# Refining a minibinder against a Rhodobacter dehydratase

The target was 4a-hydroxytetrahydrobiopterin dehydratase from an unclassified Rhodobacter. Its binding site combined an exposed strand edge, a neighboring helix and nearby loops.

Target sequence: MSDQSFSSTICEACTIGAPSATPDELERFLALHSDWKLQAADDYRFLTRAYRFKNYAQALVFTNQVSAIAEAENHHPEITLAYGKATVQWWSHKIKNIHLSDLVFAARTDDIYQTLTIPKV

Starting 63-residue minibinder: MELEELAGREFRMIDPDGNPALTVTFRNVLGVDDEEDRELLREAMDEFLEMFERFQRRVREAQ

Computed backbone of the complex, before any changes:
């Protein structure tokens, strides 16, 4: 990891008029976190990833932990739950695009998933 | 809240400026028939609802 990891990066909260993540930042993130996809809707862009679990309860436990970091840092994911699956989207509503903070939190979402799927003992 | 009440529900936390802060959508909850899975899900849902209530309280207090 010659670059500092996104998950450990501290960044300013997105404000109205904040710059979008640069092409270099996006390219670097997607190379390091290849399960994420960059997608566009009519008037905004977002990062998305689907996570798989054994059952609905595990998907909701994951969702609770992602939601806790979002609440603590005042940052905004969208999460859709189904049996054995959680789909997470990160984007910044104030700029209708991806901010550096979205890359940071997407990487932290991956860390949460790895922690939940690896035995802790 | 009963697990069946979650089907198709969207929980949207809105910050004081009116922007979405967190959106969680539940799908296909009615297909969880195993009682052990249902009990684990109920426990996780209680945690989610407690967090949702804490957030809503903080937003009200910030207004």
């Amino acid at each position: 990891m010659s670059d500092q990891s996104f998950s450990s990066t501290i960044c300013e909260a997105c404000t109205i008029g904040a710059p979008s993540a640069t092409p270099d930042e996006l390219e670097r993130f997607l190379a390091l976190h290849s399960d994420w996809k960059l997608q566009a809707a009519d008037d905004y862009r977002f990062l998305t990833r689907a996570y798989r679990f054994k059952n609905y309860a595990q998907a909701l436990v994951f969702t609770n932990q992602v939601s806790a970091i979002a609440e603590a840092e005042n940052h905004h994911p969208e999460i859709t739950l189904a049996y054995g699956k959680a789909t997470v989207q990160w984007w910044s509503h104030k700029i209708k695009n991806i901010h550096l903070s979205d890359l940071v939190f997407a990487a932290r979402t991956d860390d949460i998933y790895q922690t939940l799927t690896i035995p802790k003992v | 809240m009963e697990l069946e009440e979650l089907a198709g529900r969207e929980f949207r936390m809105i910050d004081p400026d009116g922007n979405p802060a967190l959106t969680v959508t539940f799908r296909n909850v009615l297909g969880v028939d195993d009682e052990e899975d249902r009990e684990l899900l109920r426990e996780a849902m209680d945690e989610f609802l407690e967090m949702f209530e804490r957030f809503q309280r903080r937003v009200r207090e910030a207004q």

The binder's second strand paired with the target backbone from P77 to L81, while its helix lay along target residues from Y56 to E71. All structures and binding effects described here were computed, not measured. Each trial was compared with the baseline, the best design up to that point.

## Trial 1

R27K/A44L/M51L/R54W altered both strand and helix. Binder R27 had contacted target Y56, T80 and L81; A44 met target L60 and N64, M51 target S67, and R54 grazed target E71.

Predicted affinity decreased sharply, and the changes were dropped. No reliable bound arrangement emerged, so contacts could not explain the loss.

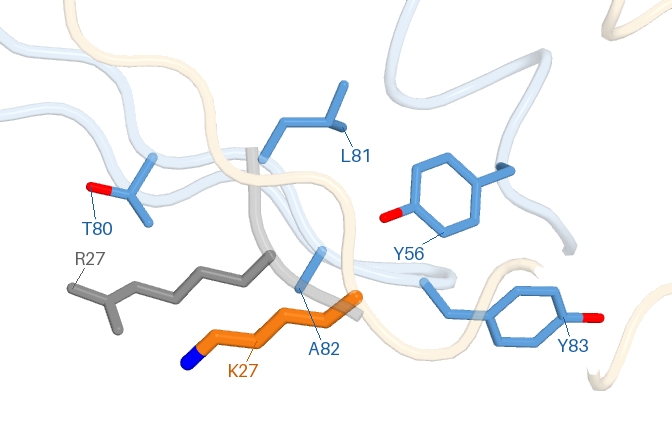
R27K beside target Y56, T80 and L81, with the old side chain gray, the new one orange and target residues blue. Here and below, any dashes link polar atoms that lie close in one sampled model; the text goes by what most predictions agree on, which may be fewer bonds.

## Trial 2

F26M/R58Q replaced a strand phenylalanine nestled against target Y56, L60 and L81, and a helix arginine salt-bridged to target E71.

The variant scored below the baseline and was set aside. M26 reached only target Y56, while Q58 hydrogen-bonded to target E71. Reduced hydrophobic coverage, the lost charge pair or both probably outweighed new helix contacts.

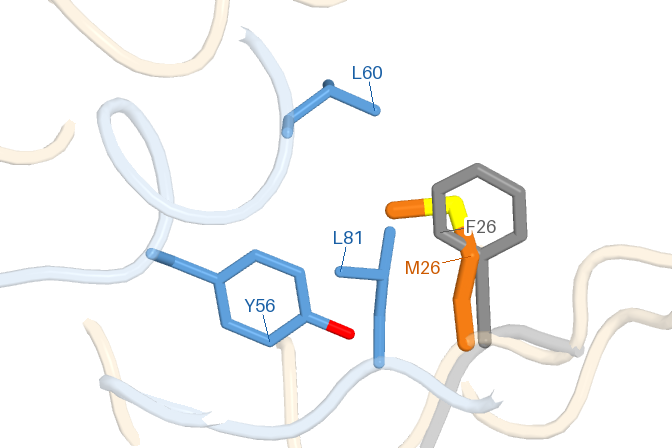
F26M with target Y56, L60 and L81.

## Trial 3

Before A21V/N28G, the binder's strand residue A21 made a backbone hydrogen bond to target H76, and its loop residue N28 brushed target Y56 and A82.

The modelled interaction got stronger, making this the baseline. V21 rested against target H76, G28 had no lasting contact, and binder L40 gained target A57 and V61. Valine may have offered the histidine ring more surface, though glycine's flexibility could also have helped.

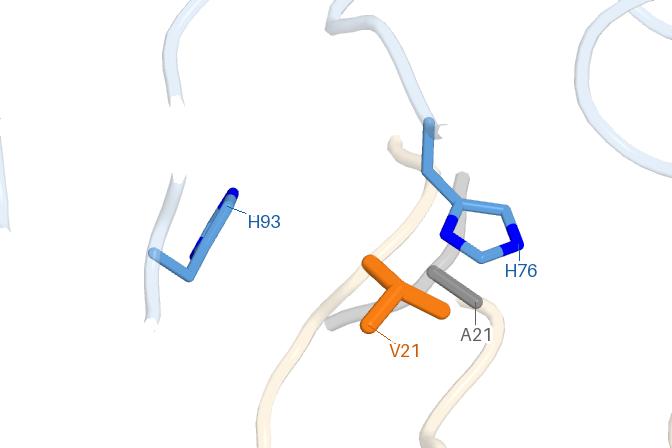
A21V with target H76 and H93.

## Trial 4

D15R/V24I/E47Q changed a loop aspartate without a steady partner, a strand valine against target T63 and a helix glutamate against target N64.

A large predicted loss left the baseline in place. I24 retained target T63, but Q47 only grazed target N64, and R15 approached target K94. Repulsion between those positive charges may have contributed, alongside a lost backbone bond to target P77 and binder R54's broken salt bridge.

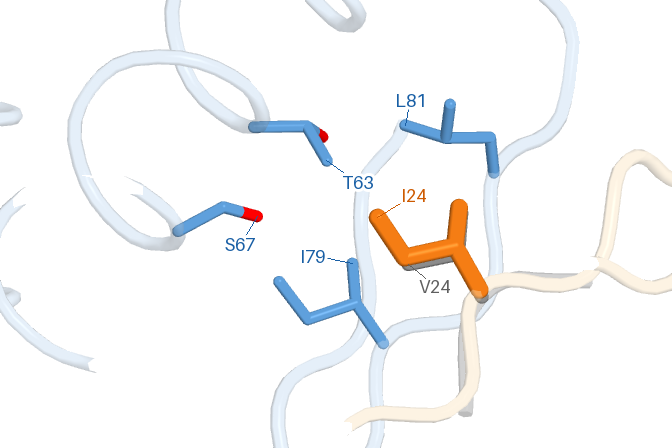
V24I with target T63, S67, I79 and L81.

## Trial 5

R27D/R54I removed two binder arginines. R27 had lain against target T80 and bonded through its backbone to target Y56 and L81; R54, in this baseline, formed a salt bridge with target E71.

The variant was expected to be a much weaker binder and was discarded. D27 kept only the bond to target Y56, and I54 had no steady partner. Aspartate's poor fit in strands and the missing salt bridge were both plausible causes.

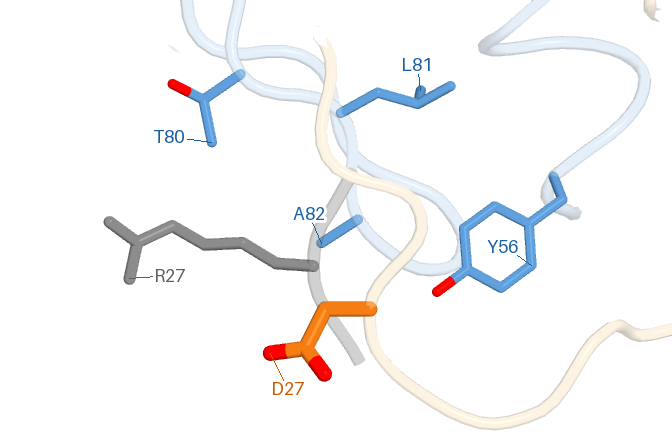
R27D with target Y56, T80, L81 and A82.

## Trial 6

V21M/R27E/L30I involved binder V21, against target H76; R27, beside target Y56, T80 and L81; and loop residue L30, against target Y56.

Predicted affinity was essentially unchanged, and the baseline stayed. Each replacement preserved its predecessor's contacts. Position 27 may have tolerated charge reversal because its hydrogen bonds came from the backbone.

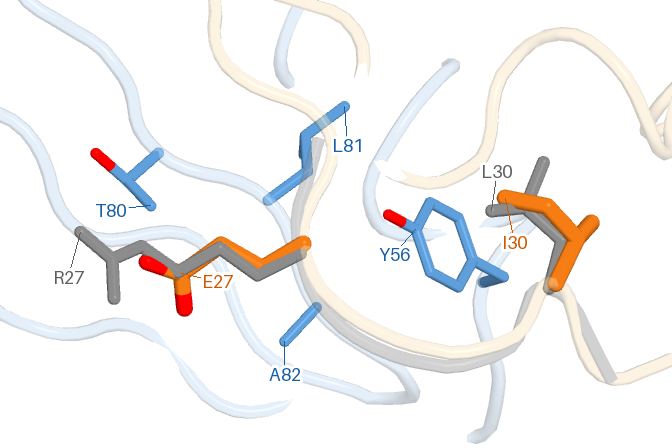
R27E and L30I with target Y56, T80, L81 and A82.

## Trial 7

D37E/L40A/E50A lay in the binder helix. D37 had hydrogen-bonded to target N55, L40 touched target A57 and V61, and E50 had no regular contact.

This brought a predicted gain, and all three were kept. E37 leaned on target N55 and hydrogen-bonded to target Y83, while A40 only brushed target A57 and A50 stayed clear. Glutamate's longer reach may have helped, but its effect was not isolated.

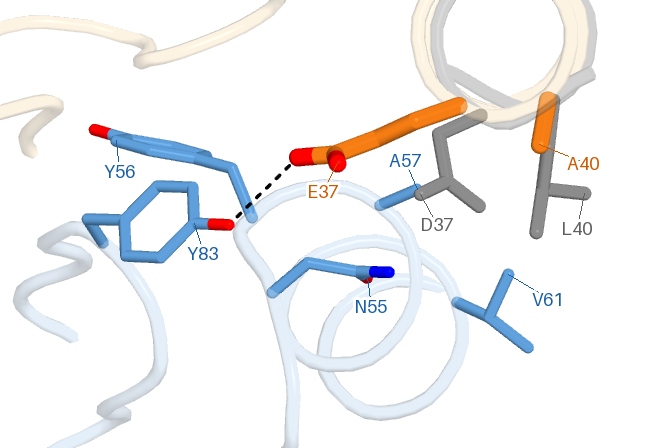
D37E and L40A with target N55, A57, V61 and Y83.

## Trial 8

R27E/M45A/F55H changed the strand arginine beside target Y56, T80 and L81, plus two helix residues: M45, which grazed target L60, and F55, which rested on target E71.

The design scored far below the baseline and was dropped. E27 added target A82, H55 hydrogen-bonded to target E71, and A45 still grazed target L60. These contacts explained little; shrinking M45 perhaps weakened the binder's own core.

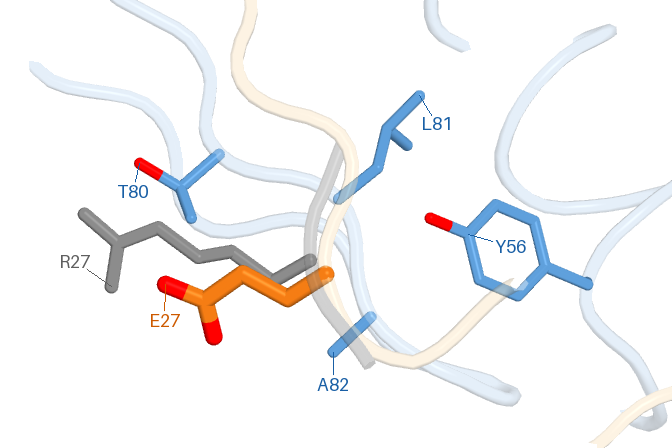
R27E with target Y56, T80, L81 and A82.

## Trial 9

P20V/L22M/R27E/F55H repeated two changes in different company. Binder loop residue P20 had touched target H76 and H93, and strand residue L22 target S67 and P77; R27 and F55 sat as before.

Predicted affinity increased, and the set entered the baseline. M22 extended its reach to target H76 and I79, V20 merely brushed target H93, E27 held arginine's contacts, and H55 again bonded to target E71. Flexible methionine may have fitted better between the target's helix and strand. The contrast with trial 8 cast suspicion on M45A without proving it responsible.

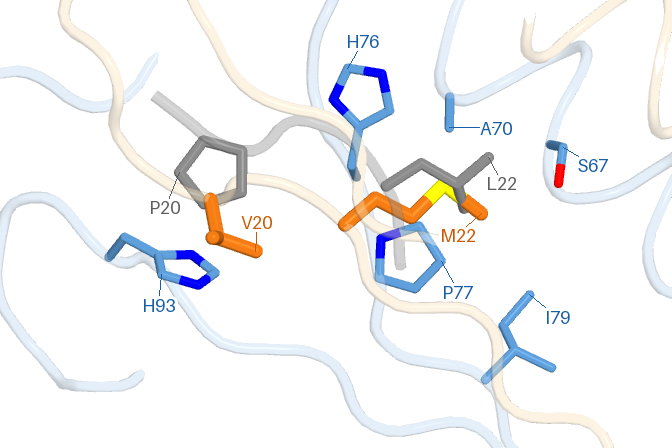
L22M and P20V with target S67, H76, P77, I79 and H93.

## Trial 10

G31A/A40I/F48H replaced a loop glycine grazing target Y83, a helix alanine grazing target A57 and a helix phenylalanine against target L60.

The modelled interaction got much weaker, so nothing was kept. A31 lost touch, I40 settled on target A57, and H48 traded target L60 for a hydrogen bond to target N64. A polar ring was probably a poor substitute beside that leucine.

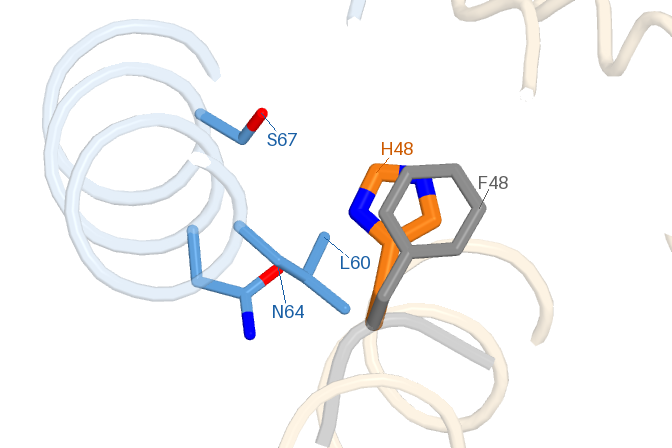
F48H with target L60, N64 and S67.

## Trial 11

Of the binder residues altered by M13F/E43R/Q56E, only M13, on the first strand, had steadily touched the target, at E71.

The variant scored above the baseline and replaced it. F13 still met target E71, binder helix residues R43 and E56 had no steady contacts, and M22 lost target S67. The contacts did not explain the gain, which might have arisen within the binder's fold.

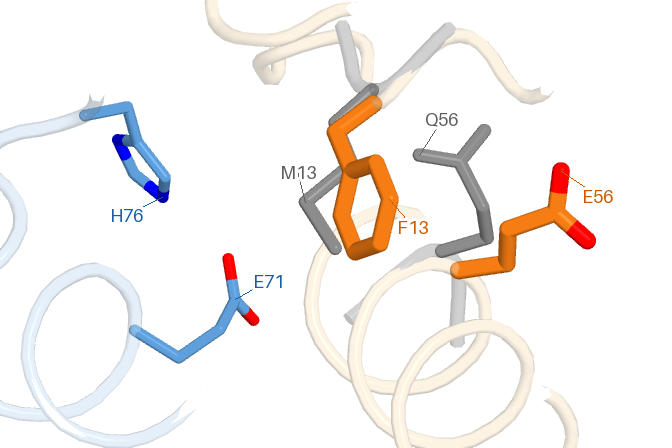
M13F and Q56E with target E71 and H76.

## Trial 12

M22D/E27Y/L41F/F48Y spanned the interface. On the strand, M22 had met target H76 and P77, and E27 target Y56, T80 and L81. On the helix, L41 covered target Y56, A57 and L60, and F48 target L60.

The predicted loss was large, and the baseline stood. D22 added a bond to target E78's backbone and Y27 reached target A82, but F41 lost target A57 and Y48 made only glancing contacts. The bulkier helix residues may have disturbed the hydrophobic fit.

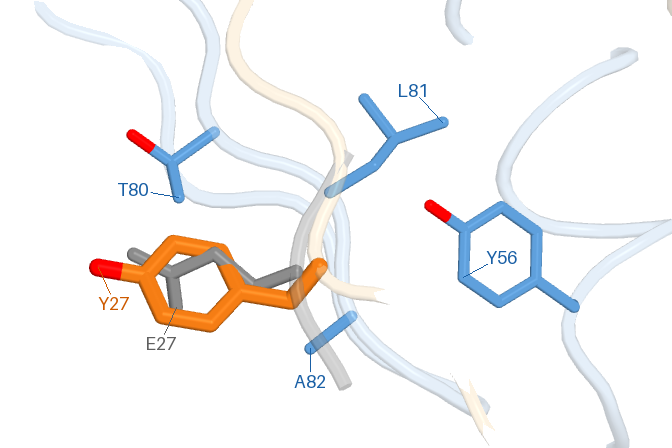
E27Y with target Y56, T80, L81 and A82.

## Trial 13

M22Q/L30Y/E37Y replaced the methionine against target H76 and P77, the loop leucine against target Y56, and a helix glutamate now only skimming target N55, A57 and Y83.

Predicted affinity decreased, and the changes were left behind. Q22 hydrogen-bonded to target S67, Y30 to target Y56, and Y37 rested on target N55, but binder L41 lost target L60. The new bonds may not have repaid the cost of shedding water and losing hydrophobic contact.

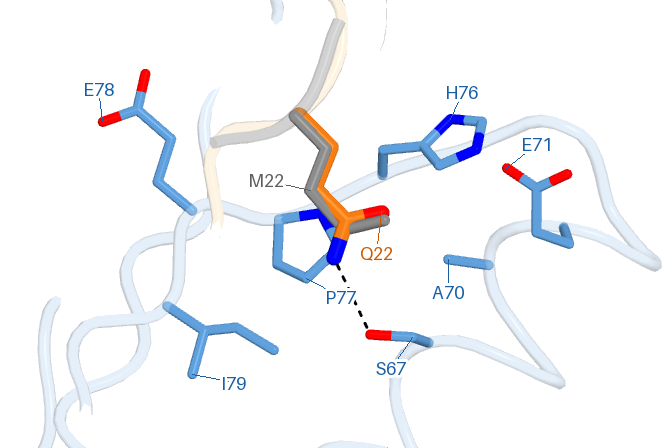
M22Q with target S67, H76 and P77.

## Trial 14

L30A/A44V trimmed the loop leucine touching target Y56 and enlarged the helix alanine beside target L60 and N64.

Expected to be a weaker binder, the variant was not retained. V44 added target V61, while binder E47 lost target N64. A30 left target Y56, which binder V29 and V32 took up. Branched valine may have crowded the helices or destabilized its own, though the smaller loop residue could also have mattered.

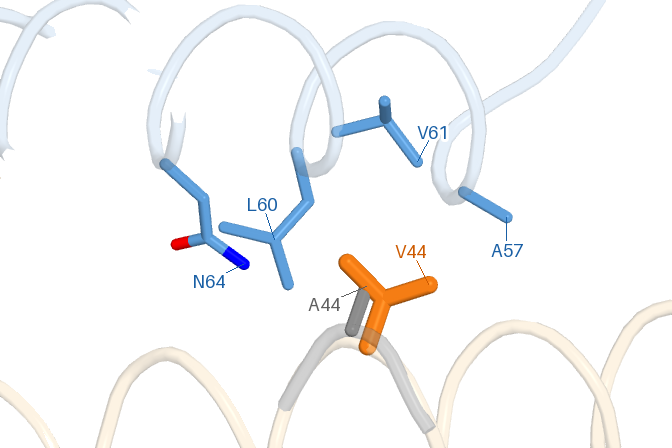
A44V with target A57, L60, V61 and N64.

## Trial 15

F13V/V21M/F26L altered the binder's strands, where F13 had touched target E71, V21 target H76, and F26 target Y56, L60 and L81.

The modelled interaction got far weaker, and the baseline remained. V13 made only faint contacts, M21 kept target H76, and L26 held only target L81. Since V21M was tolerated in trial 6, removing one or both aromatic rings was the likelier cause.

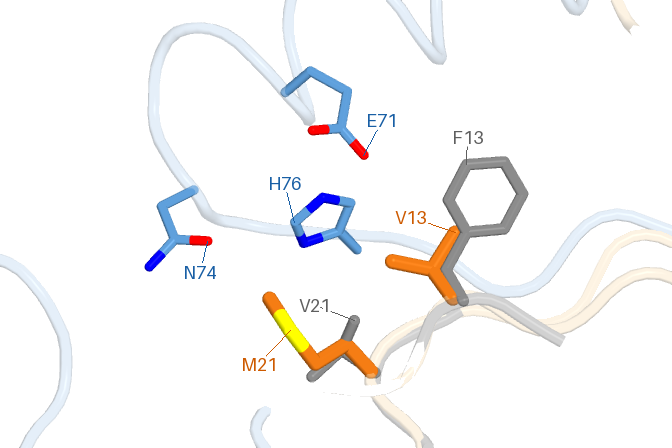
V21M and F13V with target E71, N74 and H76.

## Trial 16

F26I/E27M/F48W changed two binder phenylalanines that shared target L60, and the strand glutamate beside target Y56, T80 and L81.

The variant scored far below the baseline and was rejected. Its placement on the target was too uncertain to interpret; a poor fit of isoleucine or bulky tryptophan was only a possibility.

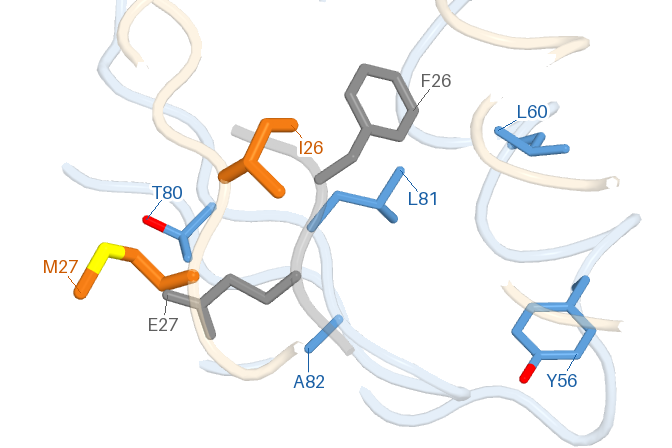
E27M and F26I with target Y56, L60, T80 and L81.

## The final design and what the target wants

The best design came from trial 11 and was expected to be a much stronger binder than the start. It carried M13F/P20V/A21V/L22M/R27E/N28G/D37E/L40A/E43R/E50A/F55H/Q56E.

Final sequence: MELEELAGREFRFIDPDGNVVMTVTFEGVLGVDDEEEREALRRAMDEFLAMFERHERRVREAQ

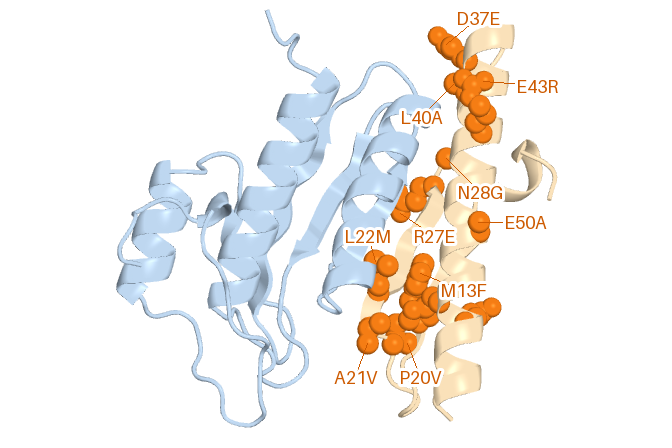
The final complex, with the target pale blue, the binder pale orange and side chains differing from the start as orange spheres.

The predictions favored a binder strand whose T23, T25 and E27 paired with the backbone of target I79 and L81, with nonpolar V21 and M22 against target H76. They favored binder F26, L41 and F48 around target L60, a small A44 beside them, and an aliphatic residue at position 30 against target Y56. Around target E71, the preferred design offered an aromatic F13, a hydrogen-bonding H55 and a positive R58.

The predictions disfavored every variant replacing binder F26, F48, A44 or R54, and those with aspartate at 27, aspartate or glutamine at 22, or arginine near target K94. Because changes always came in groups, these preferences remained inferences. Overall, the predictions favored preserving hydrophobic fit and strand pairing over trading them for extra hydrogen bonds.